Designing a minibinder against a FliG C-terminal domain

A methionine sits in a loop of our target, beside a patch of leucine, alanine and isoleucine side chains bordered by charged residues. The target is a FliG C-terminal domain-containing protein from Pseudomonadota, and we approach it with a 64-residue minibinder. Every structure and outcome here comes from computation, and none from measurement.

The target sequence is: KLAPLPENLVDVDDRSIQRLLQEVDSESLLIALKGAEQPLREKFLRNMSQRAADILRDDLANRGPVRLSQVENEQKAILLIVRRLAETGEMVIGSGEDTYV

The starting binder is: MLSEEEKEEIISALEEIRSSFARVSRELRRELIENDDDLSFDVQDLDFEFGSTVRKIIRAVEND

The two are predicted to dock like this:
Amino acid sequence: KLAPLPENLVDVDDRSIQRLLQEVDSESLLIALKGAEQPLREKFLRNMSQRAADILRDDLANRGPVRLSQVENEQKAILLIVRRLAETGEMVIGSGEDTYV
Amino acid sequence: MLSEEEKEEIISALEEIRSSFARVSRELRRELIENDDDLSFDVQDLDFEFGSTVRKIIRAVEND
Repeated sequence: KLAPLPENLVDVDDRSIQRLLQEVDSESLLIALKGAEQPLREKFLRNMSQRAADILRDDLANRGPVRLSQVENEQKAILLIVRRLAETGEMVIGSGEDTYV
Repeated sequence: MLSEEEKEEIISALEEIRSSFARVSRELRRELIENDDDLSFDVQDLDFEFGSTVRKIIRAVEND
């Protein structure tokens, strides 16, 4: 069972999000973010160029209803990219730097 | 005035063009990044612009 975009992506460092954005096309991101909560949307938008962010904000506001299955498919595609980037060390997910006392 | 069939044909073609452009853009960005070429950010911006424009055109065709 594939989960939607994890909310803990909000906590991932900005460099990792920027790397992810280079692998995701604009349509896939738009559809996936239609199903995301506002903090996650802002995380992605903050890590884009002002021009791209303005376009995406406008598209999110103006895009009509999207089928839930389509949203889920695009979120799954992005999650697979996240997993690949994490496996290659190009993206850091979660805290491998947490210190337990 | 476009018939429903003509609208469907144009919209399908536009969606195929958008999909192909997205694929090429992604491939090109990967090459540019591998070469430390900041043009990759310009290509990313173009992908967003093109996608948005194609969606606007599709809406215009649907409403014609």

The binder's first helix presents arginines to the acidic stretch around target Glu23, Asp25 and Glu27. Its second helix lays Phe48 against the patch containing that methionine, target Met48. Each round makes substitutions in the best binder so far, which we call the template.

Round 1 makes Phe48Leu and Arg55Tyr in the second helix, and predicted binding is weaker. Phe48 had touched target Ser26, Leu29, Met48, Ala52, Ile55 and Leu56, while Arg55 formed salt bridges with target Glu27 and Asp59. The variant cannot be placed reliably, but leucine presumably covers less surface, and tyrosine lacks the charge.

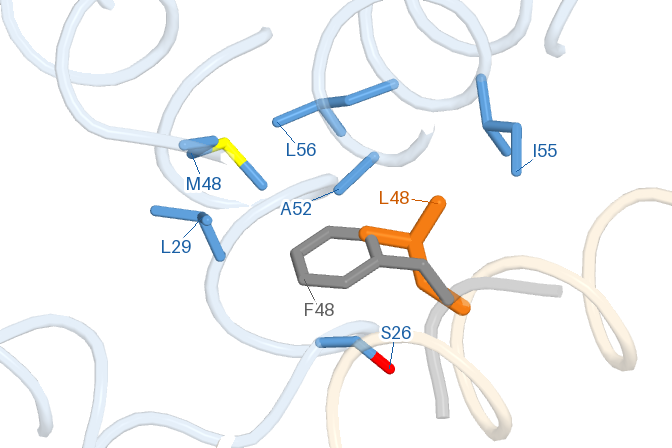
Phe48Leu, with the old side chain gray, the new one orange, and target residues including Leu29, Met48 and Ile55 blue. Each close-up shows one of several predicted models, with close polar atoms joined by dashes; the description keeps to bonds found in a majority of the models.

Round 2 pairs Ala22Arg, in the first helix, with Asp45Thr, in the second. It ranks far lower. Ala22 had rested against target Asp25, and Asp45 had hydrogen-bonded to target Ser49 beside target Arg51. No dependable complex emerges, so crowding by arginine and loss of the acid are both only possibilities.

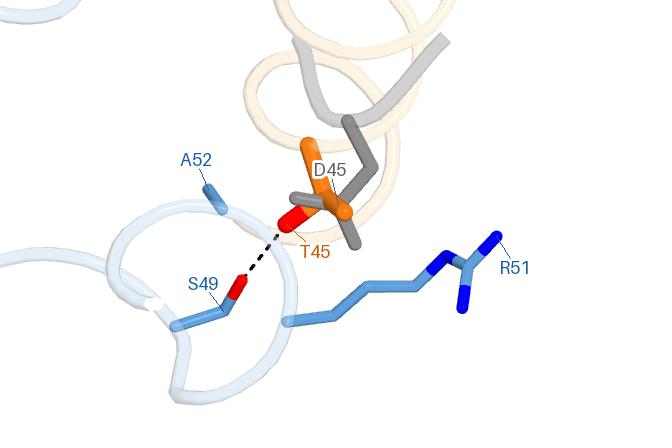
Asp45Thr beside target Ser49, Arg51 and Ala52.

Round 3 combines Ala22Val, Arg29Glu, Asp45Ser and Phe48Leu, and is predicted to diminish binding sharply. Arg29, in the first helix, had donated hydrogen bonds to the backbone of target Gln22 and Val24, which glutamate's side chain cannot do. With other contact positions changed too, and the binding geometry uncertain, we cannot assign the blame.

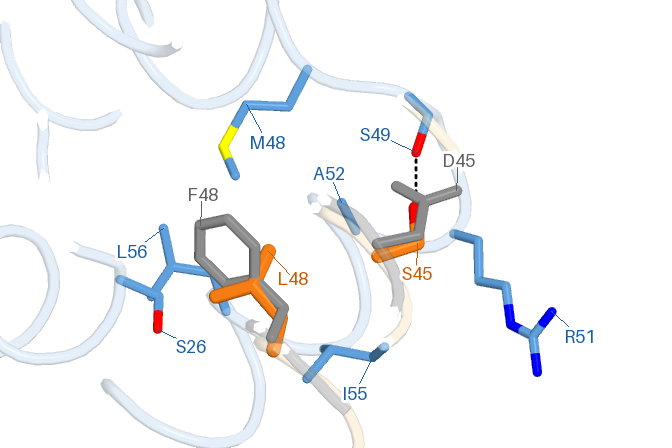
Phe48Leu and Asp45Ser near target Met48, Ser49, Arg51 and Ile55.

Round 4 brings Ile33Thr and Asp47Glu, together predicted to be harmless but no improvement. In the first helix, threonine only grazes target Gln22, where isoleucine had packed. In the second, glutamate keeps the hydrogen bond to the backbone of target Ser26 and reaches its side chain, but lies near the like charge of target Asp25. Gains and losses may cancel, and the template stays.

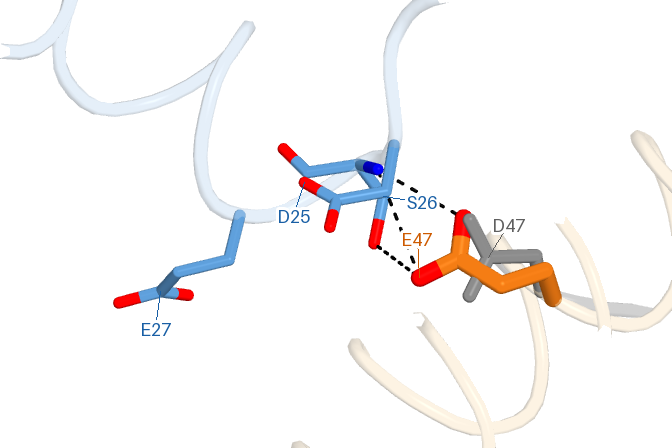
Asp47Glu beside target Asp25, Ser26 and Glu27.

In round 5, Ser40Thr and Arg55Met are predicted to weaken binding. Binder position 40, in the second helix, only brushes target Gln22 either way. Methionine gives up the salt bridges to target Glu27 and Asp59 and the packing on target Leu30, which seems the likelier cost. Binder Arg29 also loses its bond to target Val24.

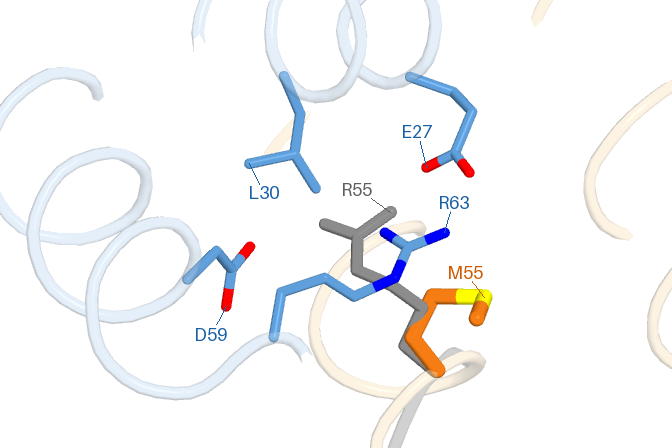
Arg55Met among target Glu27, Leu30, Asp59 and Arg63.

Round 6 makes Asp47Glu and Gly51Ser, and ranks higher. Glu47 again bonds to both backbone and side chain of target Ser26. One helical turn along, Ser51 adds its own hydrogen bond to that serine, where glycine had no lasting contact. Round 4 suggests that Ser51 matters, though it is never tested alone. Both substitutions enter the template.

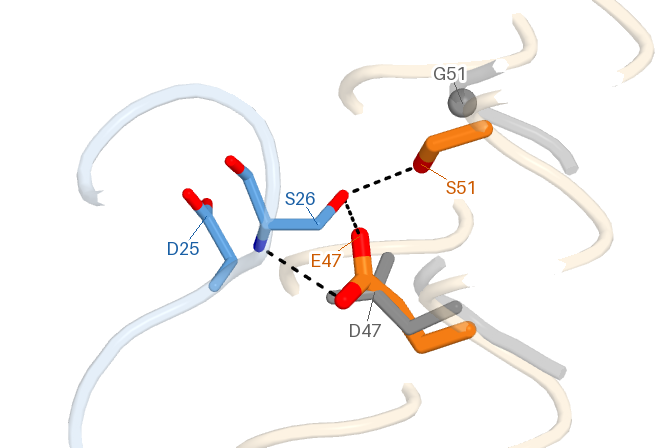
Asp47Glu and Gly51Ser with target Asp25 and Ser26.

Round 7 tries Ser25Ala and Gln44Trp, and predicted binding is much weaker. Binder position 25, in the first helix, has no persistent contact before or after. In the second helix, tryptophan trades glutamine's hydrogen bond to target Gln22 for a backbone bond to target Val24 and packing on target Leu21, Met48 and Ala52. That looks like a richer interface, so the contacts do not explain the drop.

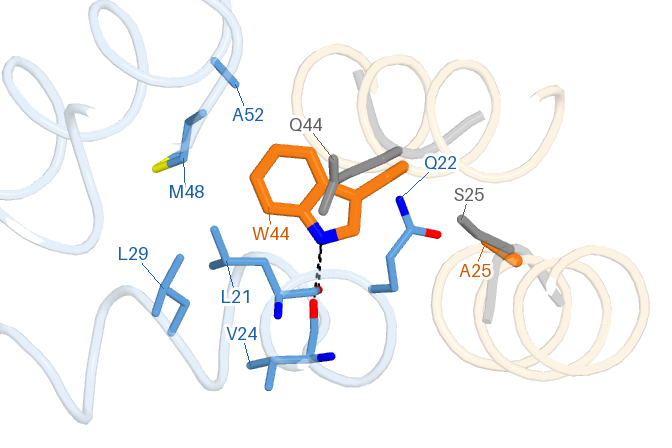
Gln44Trp and Ser25Ala, with target residues including Leu21, Gln22, Val24 and Met48.

Round 8, Asp45Val with Phe48Gln, is predicted to be very harmful. There is no trustworthy placement to inspect. Still, valine cannot replace aspartate's hydrogen bond to target Ser49, and polar glutamine is probably a poor match for the oily patch that phenylalanine covered.

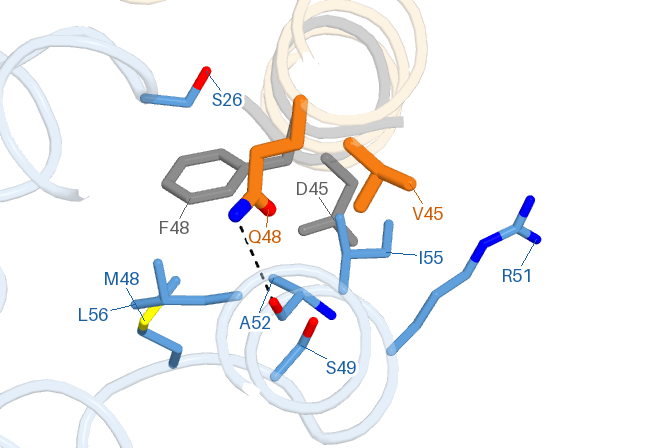
Phe48Gln and Asp45Val near target Met48, Ser49, Ala52 and Ile55.

Round 9 changes the second helix with Ser40Ala, Phe41Trp, Gln44His and Phe48Trp. The set is predicted to boost binding. Trp41 spreads over target Gln18, Leu21 and Gln22, where phenylalanine met only Gln22. Trp48 reaches target Ile55 and Leu56, which Phe48 misses in the current template. Ala40 stays marginal, His44 loses glutamine's hydrogen bonds, and binder Ser52 lets go of target Asp59. The broader rings plausibly outweigh those losses, and all four substitutions are carried forward.

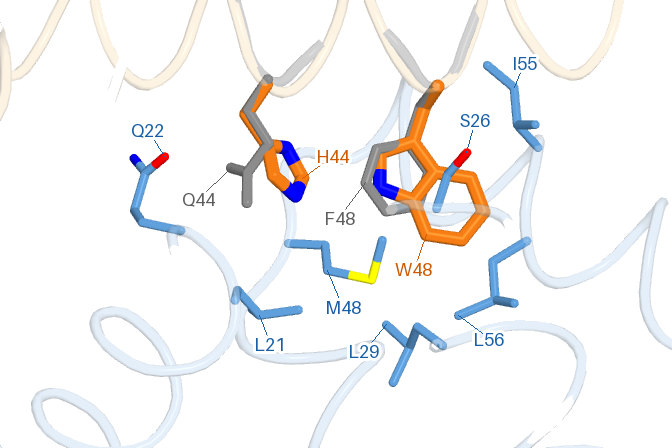
Phe48Trp and Gln44His, with target residues including Leu21, Met48, Ile55 and Leu56.

Round 10 makes the reversions Trp41Phe and Trp48Phe, and ranks far lower. Phe41 loses target Gln18 and Leu21, and Phe48 loses target Leu29 and Leu56. Some first-helix packing goes too, although binder His44 and Ser52 pick up hydrogen bonds. This isolates the value of the tryptophans as a pair, without telling us which matters more.

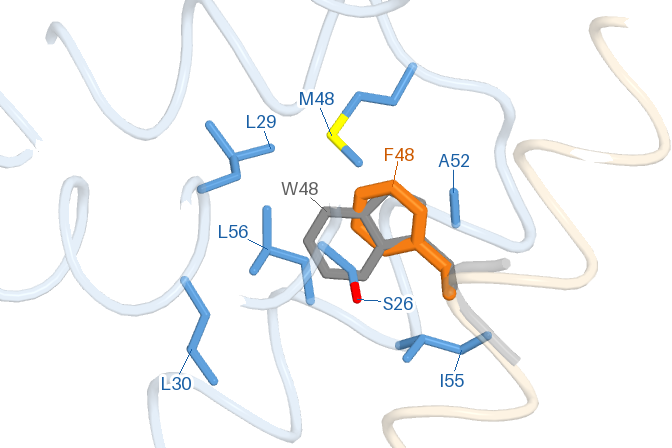
Trp48Phe among target residues including Leu29, Met48, Ile55 and Leu56.

With Arg26Asn and Trp41Thr, round 11 is predicted to weaken binding greatly. Arg26, in the first helix, had packed against target Glu23 and formed a salt bridge with target Asp25. Neither smaller replacement keeps hold of the target, and binder Arg30 loses its salt bridge to target Glu23. Lost charge pairing and lost aromatic surface may both contribute.

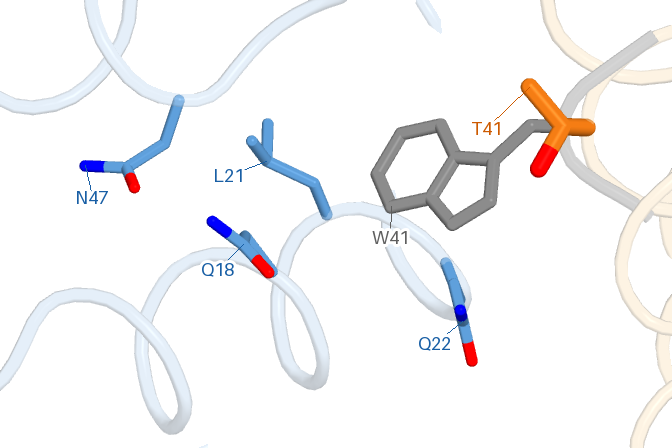
Trp41Thr near target Gln18, Leu21, Gln22 and Asn47.

Round 12 puts Val24Lys and Glu31Leu in the first helix, and is predicted to be helpful. Neither position has a stable target contact, before or after. Elsewhere, binder His44 gains a hydrogen bond to the backbone of target Leu21, and binder Arg55 settles against target Leu30, no longer close to target Arg63. The effect may be indirect, but its cause is unclear. Both substitutions join the template.

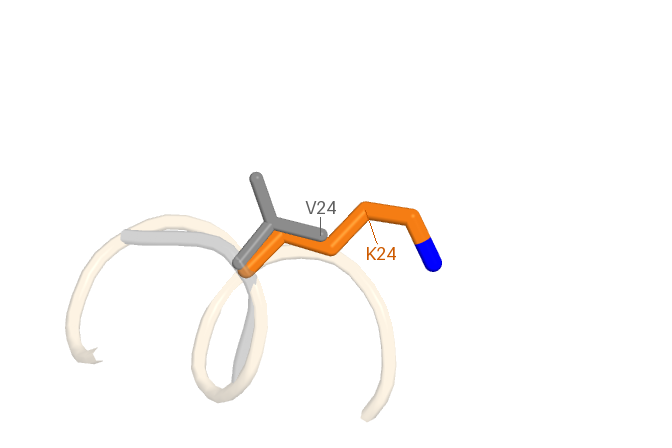
Val24Lys, with no target residue near enough to draw.

Round 13 introduces Arg30Phe, Trp41Tyr, Asp45Asn and Ser51Arg. Predicted binding is far weaker. The old residues supplied a salt bridge to target Glu23, packing around target Leu21, and hydrogen bonds to target Ser49 and Ser26. Any of these could suffer, but without a credible arrangement of the complex we cannot say which.

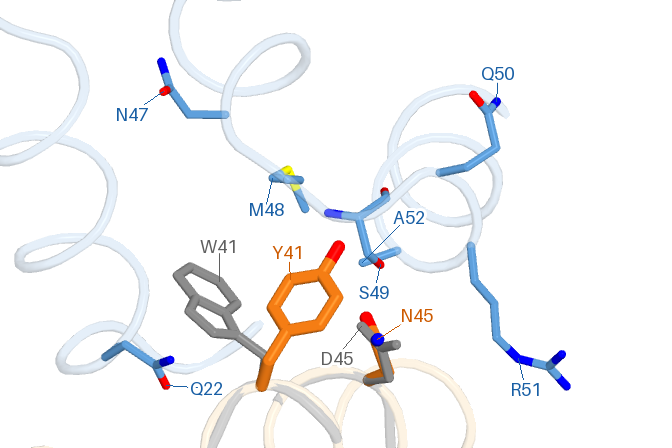
Trp41Tyr and Asp45Asn laid onto the earlier design's pose, near target Gln22, Met48, Ser49 and Arg51.

In round 14, Ala22Val, Arg30Gln, Ala40Leu and Ser51Ile give a design that ranks much lower. The binder adopts a different pose, with Val22 against target Asn62, whereas alanine lay against target Asp25. Gln30 and Leu40 make no sustained contact, and Ile51 merely skims target Asp59. Losing the links to target Glu23 and Ser26, or adding bulk, may disfavor the earlier arrangement.

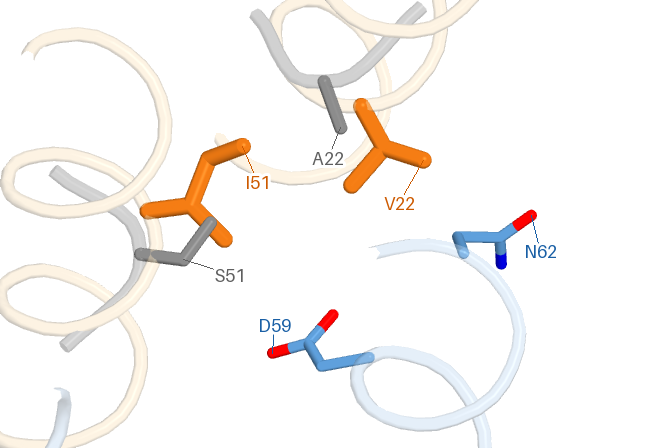
Ala22Val and Ser51Ile near target Asp59 and Asn62, with the old binder laid onto the new pose.

Round 15 makes Ile33Leu and Glu47Lys, which are predicted to diminish binding severely. Ile33 had leaned on target Gln22, and Glu47 had hydrogen-bonded to target Ser26. The variant's placement is unresolved. Lysine cannot accept hydrogen bonds as a carboxylate does, which makes it the likelier culprit, though the leucine may contribute.

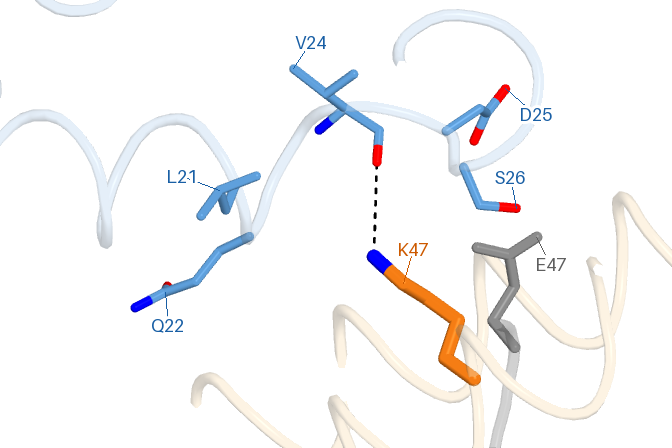
Glu47Lys near target Val24, Asp25 and Ser26.

Round 16 tries Glu8Ala and Arg26Lys in the first helix, and predicted binding is weaker. Binder position 8 has no regular target contact in either form. Lys26 still lies against target Glu23 and now bonds to its backbone, but the salt bridge to target Asp25 disappears. Since the charge is unchanged, arginine's reach and forked tip may be what count.

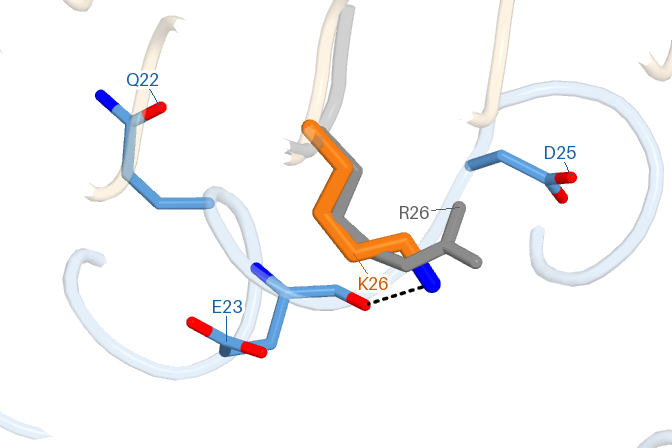
Arg26Lys beside target Gln22, Glu23 and Asp25.

The best design overall is the template from round 12, which ranks far higher than the start and has a confidently predicted interface. It carries Val24Lys, Glu31Leu, Ser40Ala, Phe41Trp, Gln44His, Asp47Glu, Phe48Trp and Gly51Ser.

Its sequence is: MLSEEEKEEIISALEEIRSSFARKSRELRRLLIENDDDLAWDVHDLEWEFSSTVRKIIRAVEND

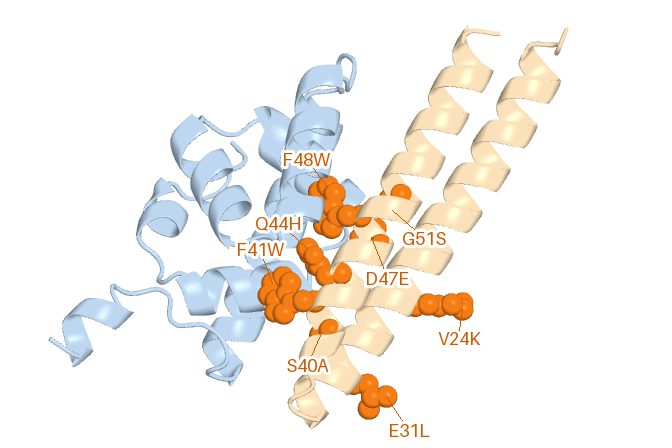
The whole final complex, with the target pale blue, the binder pale orange, and side chains that differ from the start as orange spheres.

So what does this target want? The predictions favor broad aromatic side chains on the binder's second helix: Trp48 on the hydrophobic patch around target Met48, and Trp41 across target Gln18, Leu21 and Gln22. Around them they favor hydrogen-bonding groups, with binder Glu47 and Ser51 meeting target Ser26, and binder Asp45 meeting target Ser49. Arginines suit the acidic border, where binder Arg26 pairs with target Asp25, Arg30 with target Glu23, and Arg55 with target Glu27 and Asp59, while binder Arg29 holds target Gln22.

Because the substitutions came in groups, the warnings are inferences. The predictions argue against shrinking the binder's rings at 41 and 48, replacing those arginines, removing the acids at 45 and 47, or putting bulky side chains at 22, 44 and 51.